# Minibinder Substitutions Against a HIT Domain Protein

The target is a bacterial HIT domain-containing protein.

Target sequence: MRYLAAPWRDKYFEMKQKGCIFCRAAGGRSRRAAEANADSKNFVIMRGEKCFLMLNLFPYTNAHVMAAPYRHIGDVTKLSSVELIEMMEMAQKAVAVMKKLFKCEGFNIGVNQGAASGAGFAGHIHTHIVGRWKGDTNFMTTLARTRVTPSSPLKIYKMFKKAMV

Starting binder: SMLENDEKYGKINGFTIEKDIEKEDGEDGYTYTVRSFYDSGKVKKKTERLKKPLAYFVKKYALN

Folding the sequences together gives this model.
């Protein structure tokens, strides 16, 4: 199969063919197993006890990050209370930072599971944290259908890393 | 719990939480709305107005 000339589409296919992007970013284990070089390569912004925060690798907006557990589970009902609360605590920190960096006026936090929900990778539960401004497209439309070309992922990643100190 | 399968509505497909920042009389407050989406096509909704952060809302109002 020949690739099209759209560079971000080629990266998208490559990433999906490498298996679970969240397991790769997690390193398949606890937070102490993570290395600084591996985190920057996978755009991992911060790590907690059971969960981690990373930049969305499909750059639809500058204000879009994801929290995920280290465990590979696809069903929100199988998240432990500790995992869910830690994901929400990471979302809470991300919201505070995104308000500073991008002047967001509101936030949508959401989890999609199952193929019908339009999840980018349905096998590993993750929550999206998306900043909003007055008049922007609603959260579900932004996740499922509407695309924009954001700034460089590396530039955005560095902004988050600096702000999360 | 808003974040579980429902006997009447079916299997949960996902959920969203909207956090709206409200400025009133010099104090910040938040309106949180959780919506749970089910494979039946039904939606459950809960809204609370709090001065507490997101994790508190989830623990007190979405999980229980």
């Amino acid at each position: 199969m020949r690739y099209l000339a759209a560079p971000w589409r080629d990266k998208y296919f490559e990433m999906k063919q490498k298996g679970c992007i969240f397991c790769r970013a997690a390193g398949g284990r606890s937070r102490r197993a993570a290395e600084a070089n591996a985190d920057s390569k996978n755009f991992v912004i911060m790590r907690g006890e059971k969960c981690f925060l990373m930049l969305n690798l499909f750059p639809y907006t500058n204000a879009h990050v994801m929290a995920a557990p280290y465990r590979h589970i696809g069903d929100v009902t199988k998240l432990s209370s500790v995992e869910l609360i830690e994901m929400m605590e990471m979302a809470q920190k991300a919201v505070a930072v995104m308000k500073k960096l991008f002047k967001c006026e509101g936030f949508n936090i959401g989890v999609n599971q199952g193929a019908a929900s339009g999840a980018g990778f349905a096998g590993h539960i993750h929550t999206h944290i998306v900043g909003r401004w007055k008049g922007d497209t609603n959260f579900m439309t932004t996740l499922a259908r509407t695309r924009v070309t954001p700034s460089s992922p590396l530039k955005i990643y560095k902004m988050f890393k600096k702000a999360m100190v | 719990s808003m974040l579980e399968n429902d006997e009447k509505y079916g299997k949960i497909n996902g959920f969203t939480i909207e956090k709206d920042i409200e400025k009133e009389d010099g104090e910040d407050g938040y309106t949180y709305t959780v919506r749970s989406f089910y494979d039946s096509g039904k939606v459950k909704k809960k809204t609370e107005r709090l001065k507490k952060p997101l994790a508190y809302f989830v623990k007190k109002y979405a999980l229980n």

All structures and binding changes described here are computed predictions, not experimental observations.

## The pairing strand and the loop before it

Step 1. Binder Ile12, in a loop, rests against target Val76 and makes a backbone hydrogen bond to Gln113. What does p.Ile12Phe do?

Prediction: It is inferior by the score, so the starting design remains the current lead. No reliable pose emerges; the ring may be too bulky here.

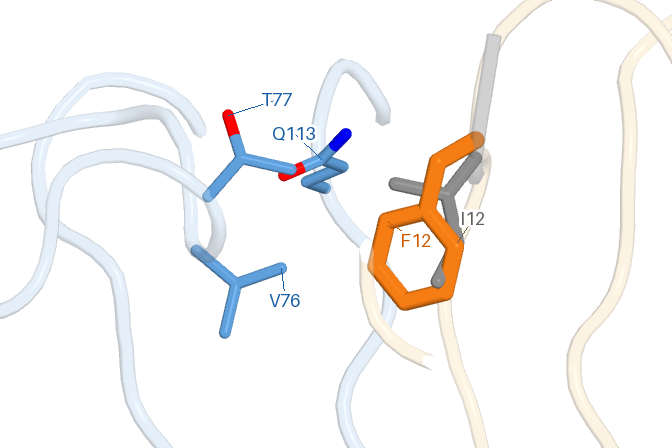
The p.Ile12Phe site, with the old side chain gray, the new one orange, and target Val76, Thr77 and Gln113 blue. In every panel, a dashed line is a polar contact in that particular model; the text goes by what most predictions agree on, which may be fewer bonds.

Step 2. Thr16, on the binder strand that pairs with a target strand, contacts target Gly110. How does p.Thr16Leu fare?

Prediction: It is predicted to strengthen binding greatly and becomes the current lead. Leu16 lies against target Asn108, while binder Phe15 takes over the Gly110 contact. A longer, nonpolar side chain probably covers this surface better.

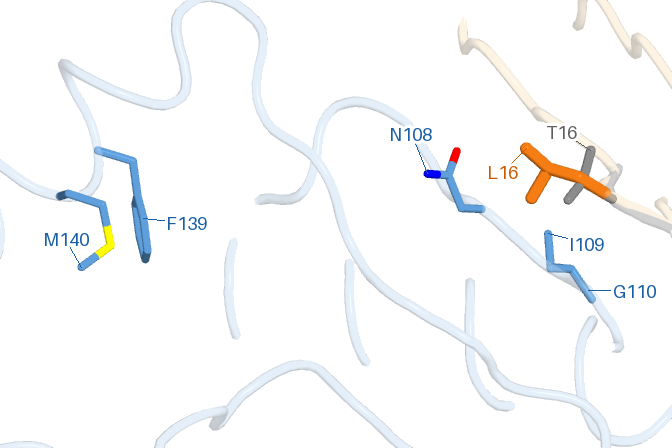
The p.Thr16Leu site beside target Asn108, Ile109 and Gly110.

Step 3. Binder Leu16 touches target Asn108, and its neighbor Ile17 shares a backbone hydrogen bond with target Ile109. What follows from p.Leu16Ser with p.Ile17Val?

Prediction: Modelled binding weakens sharply, and the binder's placement becomes uncertain. Both substitutions remove nonpolar surface, so either could be responsible.

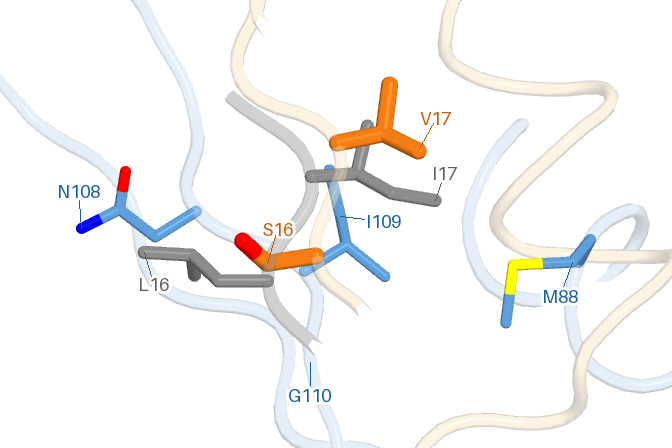
The p.Leu16Ser and p.Ile17Val substitutions overlaid on the earlier pose, near target Met88, Asn108 and Ile109.

Step 4. On the same strand, Gly14 grazes target Val111 and Ile17 pairs with target Ile109. What about p.Gly14Glu with p.Ile17Phe?

Prediction: The variant is far inferior by the score and lacks a dependable pose. Added bulk at either position might disturb strand pairing.

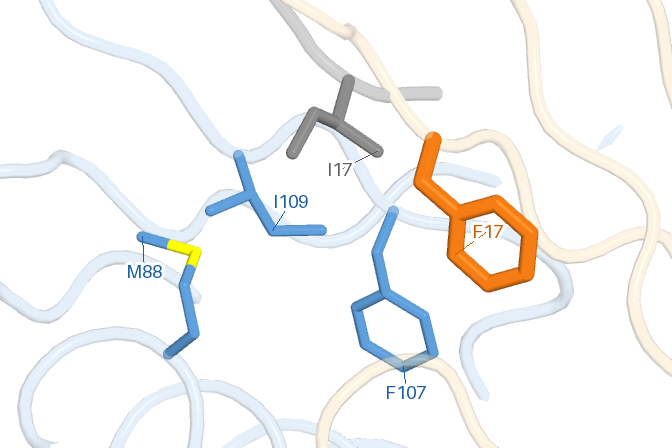
The p.Ile17Phe substitution overlaid on the earlier pose, near target Met88, Phe107 and Ile109.

## The helix and tail

Step 5. In the binder's helix, Leu54 contacts target Ala91, Gln92 and Ile109, while Lys59 contacts target Ile85. How do p.Leu54Pro and p.Lys59Gly perform together?

Prediction: They are predicted to weaken binding severely, leaving no trustworthy pose. Proline and glycine both tend to destabilize helices, a plausible cause.

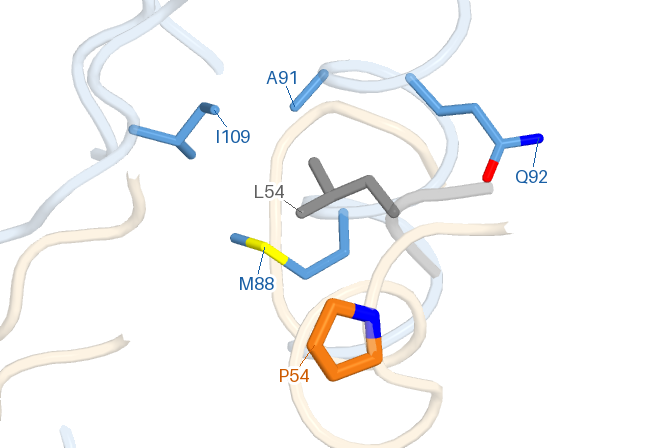
The p.Leu54Pro substitution overlaid on the earlier pose, near target Ala91, Gln92 and Ile109.

Step 6. Binder Ile17 pairs with target Ile109, and Leu63 in the binder's tail touches target Leu84 and Ile85. What comes of p.Ile17Met with p.Leu63Ile?

Prediction: By the score, the pair is far inferior. No pose is reliable. Both residues stay hydrophobic, suggesting that shape matters at one site or both.

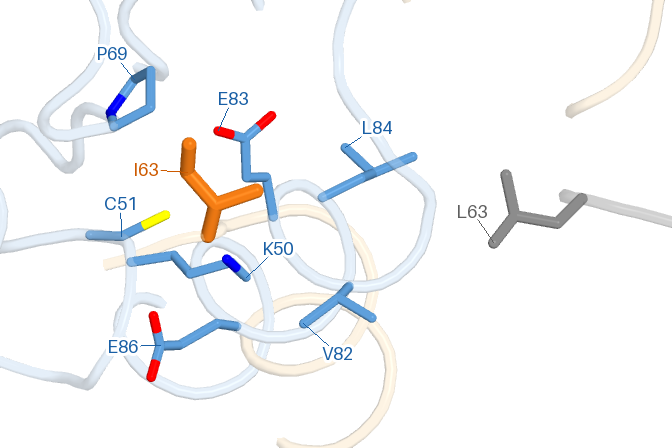
The p.Leu63Ile substitution overlaid on the earlier pose, near target Val82, Glu83 and Leu84.

## Along the binder's strands

Step 7. The backbone of binder Lys19 hydrogen-bonds to target Phe107 and Arg132; Asp28, on the binder's second strand, has no stable target contact. What do p.Lys19Gln and p.Asp28Glu do?

Prediction: This variant is superior by the score and becomes the current lead. Gln19 keeps the backbone bonds, and Glu28 forms a salt bridge with target Lys99. Binder Lys11 and Lys59 also gain bridges to target Asp75 and Glu89, respectively. Glutamate's longer reach may help, though neither substitution is tested alone.

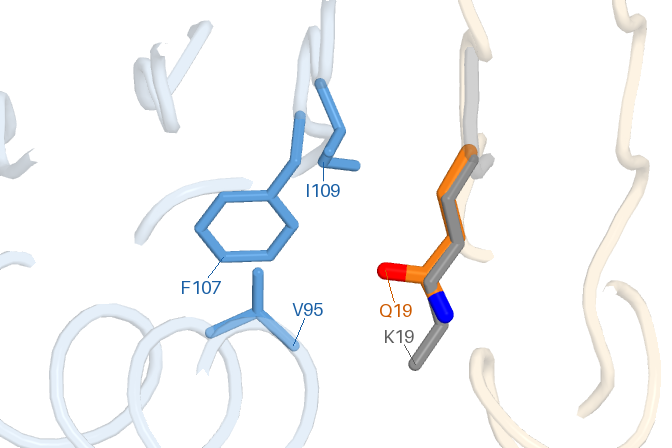
The p.Lys19Gln site with target Val95, Phe107 and Ile109.

Step 8. Binder Gly14 lightly brushes target Val111 and Asn112, as binder Glu18 does target Phe107, Asn108 and Arg132. How does p.Gly14Trp with p.Glu18Phe compare?

Prediction: Binding is expected to weaken greatly. The binder cannot be placed with confidence; perhaps one or both rings crowd the paired strands.

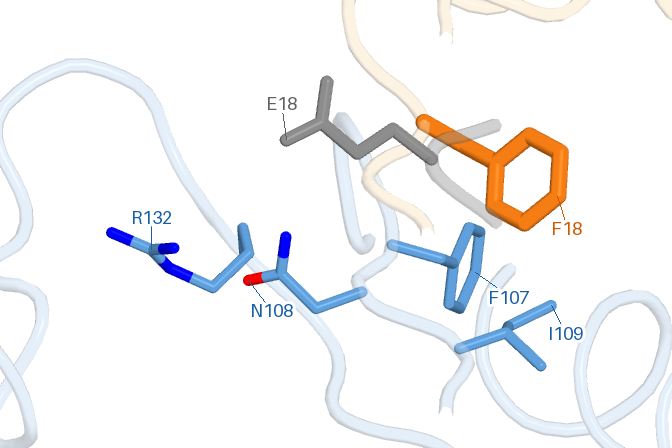
The p.Glu18Phe site near target Phe107, Asn108 and Arg132.

Step 9. Binder Leu16 sits against target Asn108. What is the effect of p.Leu16Trp?

Prediction: It is far inferior by the score, with no convincing pose. Tryptophan probably exceeds the space that leucine fills.

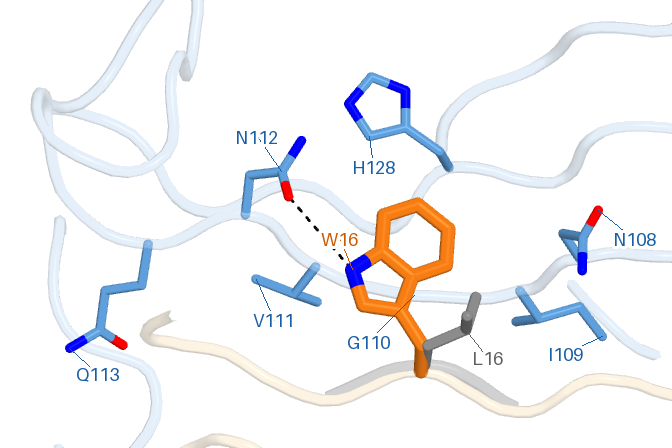
The p.Leu16Trp site with target Asn108, Gly110 and His128.

Step 10. Binder Ile17 holds target Ile109 through its backbone. What happens with p.Ile17Ala?

Prediction: Computed binding weakens greatly. That backbone bond survives, but binder Phe15 loses target Val76, and binder Gln19 loses its bond to target Arg132. Isoleucine's branched, strand-favoring side chain may keep the whole strand seated.

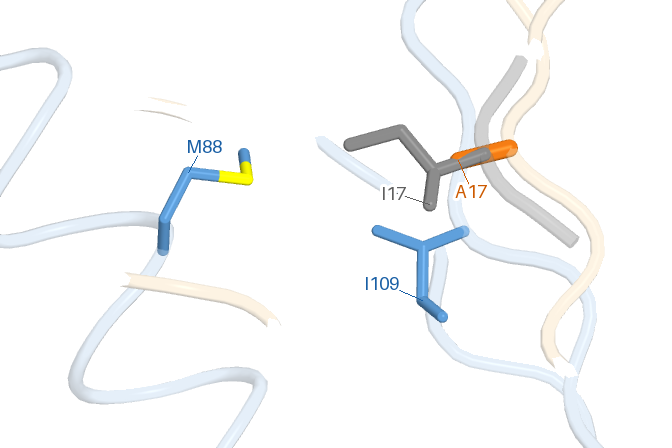
The p.Ile17Ala site beside target Met88 and Ile109.

Step 11. Starting again from binder Leu16 against target Asn108, what does p.Leu16Gly do?

Prediction: The result is inferior by the score. Glycine only skims target Ile109 and Gly110. Together with the other variants here, this suggests a preference for a medium-sized hydrophobic residue.

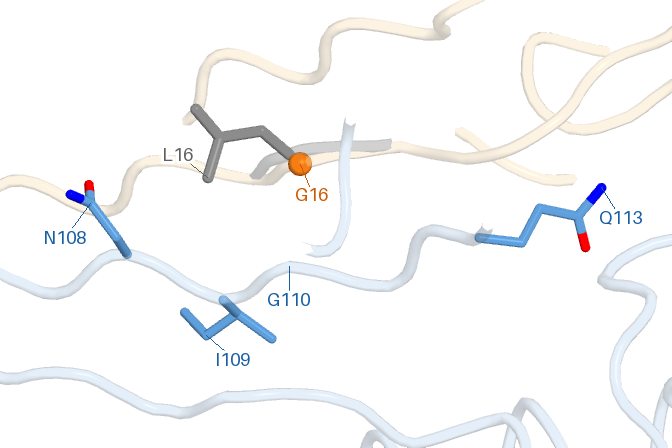
The p.Leu16Gly site with target Asn108, Ile109 and Gly110.

## The helix face and interface edges

Step 12. Leu54 in the binder's helix meets target Ala91, Gln92 and Ile109. How does p.Leu54Val fare?

Prediction: Modelled binding is essentially unchanged, and the current lead stays. Val54 keeps Gln92 and Ile109 but loses Ala91; a new contact between binder Ala55 and target Met88 may compensate.

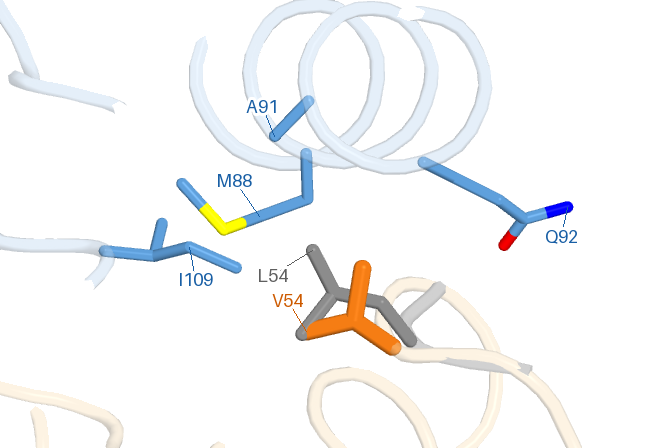
The p.Leu54Val site among target Met88, Ala91, Gln92 and Ile109.

Step 13. Binder loop residue Lys11 forms a salt bridge with target Asp75, and strand residue Asn13 grazes target Val111 and Asn112. What follows from p.Lys11Pro with p.Asn13Ile?

Prediction: The pair is about level by the score and is not kept. The bridge disappears, while Ile13 makes a backbone hydrogen bond with target Gln113, possibly offsetting the loss.

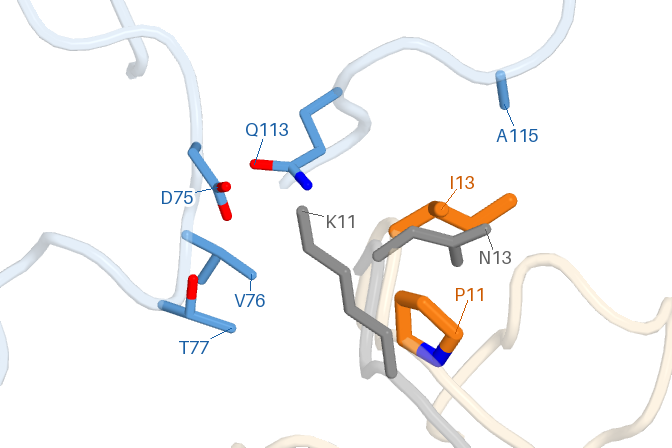
The p.Lys11Pro and p.Asn13Ile sites near target Asp75, Val76 and Gln113.

Step 14. Binder Glu28 forms a salt bridge with target Lys99. What does p.Glu28Ser change?

Prediction: Predicted binding hardly moves, and the current lead retains Glu28. Serine makes no lasting target contact, so the bridge seems dispensable and is unlikely to explain step 7 alone.

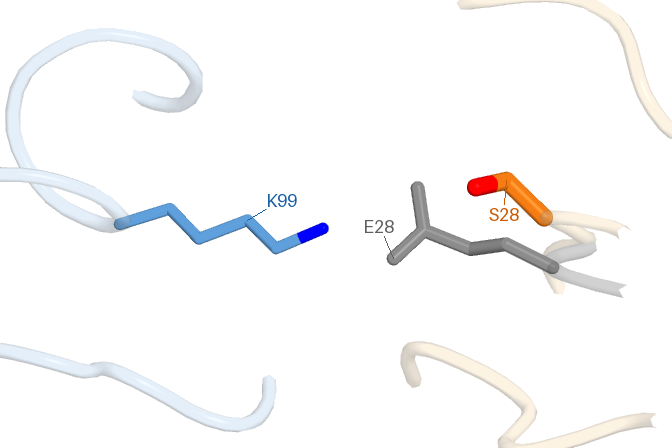
The p.Glu28Ser site opposite target Lys99.

Step 15. Val58 in the binder's helix touches target Met88. How does p.Val58Trp compare?

Prediction: It is predicted to strengthen binding and becomes the current lead. Trp58 keeps the Met88 contact and hydrogen-bonds to the backbone of target Leu84. Binder Ile17 and Leu54 now also reach Met88. Fuller packing there probably outweighs the lost salt bridges of binder Lys11 and Lys59.

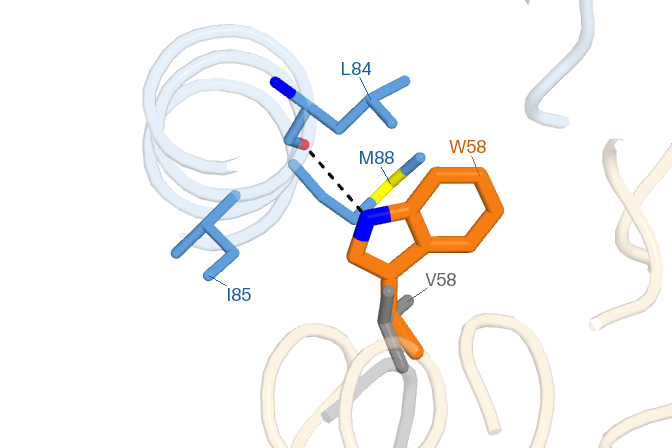
The p.Val58Trp site beside target Leu84, Ile85 and Met88.

Step 16. Binder Glu28 bridges to target Lys99, while Trp58 engages target Leu84 and Met88. What about p.Glu28Gln with p.Trp58Phe?

Prediction: The variant is comparable by the score and is not adopted. Gln28 hydrogen-bonds to Lys99, and Phe58 nestles against Leu84 and Met88. Aromatic bulk may therefore matter more than tryptophan's hydrogen bond.

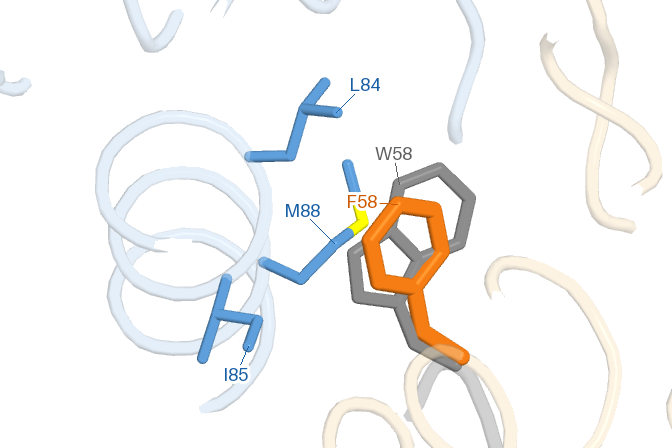
The p.Trp58Phe site beside target Leu84, Ile85 and Met88.

Step 17. Binder Ile17 contacts target Met88 and pairs with Ile109; Pro53, just before the binder's helix, touches target Gln92. What do p.Ile17Trp and p.Pro53Tyr do?

Prediction: They are predicted to weaken binding greatly. Trp17 keeps the backbone bond but leans on Ile109 instead of Met88, and Tyr53 touches target Gln92 and Val95. Binder Phe15 loses target Met88 and Gly110, hinting that tryptophan displaces it, though the tyrosine could also contribute.

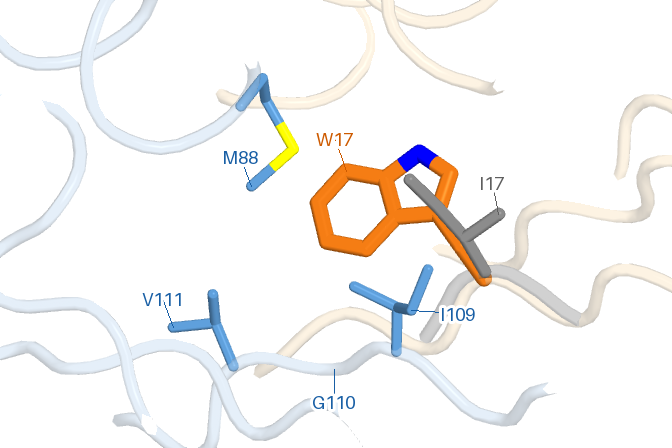
The p.Ile17Trp site with target Met88, Ile109, Gly110 and Val111.

## The whole interface

The best design comes from step 15 and carries p.Thr16Leu, p.Lys19Gln, p.Asp28Glu and p.Val58Trp. It is far superior to the start by the score, and its interface is confidently predicted.

Final binder: SMLENDEKYGKINGFLIEQDIEKEDGEEGYTYTVRSFYDSGKVKKKTERLKKPLAYFWKKYALN

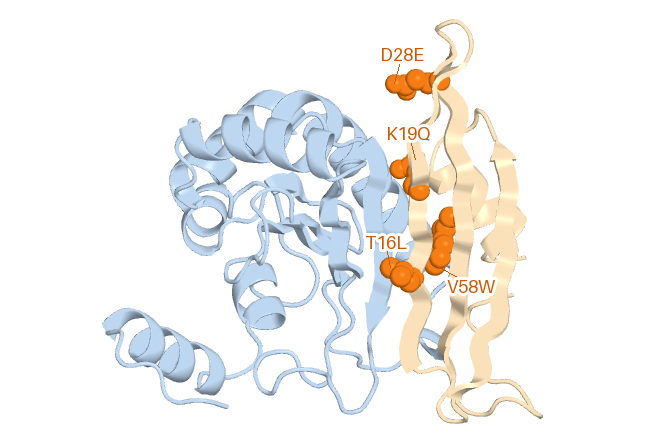
The final complex, with the target pale blue, the binder pale orange and side chains that differ from the start as orange spheres.

The predictions favor a binder strand whose residues 13, 15, 17, 19 and 21 pair through the backbone with target Gln113, Val111, Ile109, Phe107 and Glu105. Along it, they prefer medium-sized hydrophobic side chains: leucine at 16, against target Asn108, and isoleucine at 17. Every variant replacing Ile17 fares much worse, although only alanine is tested alone.

They also favor a hydrophobic cluster around target Met88, built from binder Phe15, Ile17, an aliphatic residue at 54 and an aromatic one at 58. Salt bridges from binder positions 11 and 28 appear optional.

The predictions disfavor phenylalanine at 12, very small or very large residues at 16, and alanine at 17. On the less certain evidence of paired substitutions, they also argue against added bulk along the pairing strand at 14, 17 or 18, and against proline or glycine within the helix.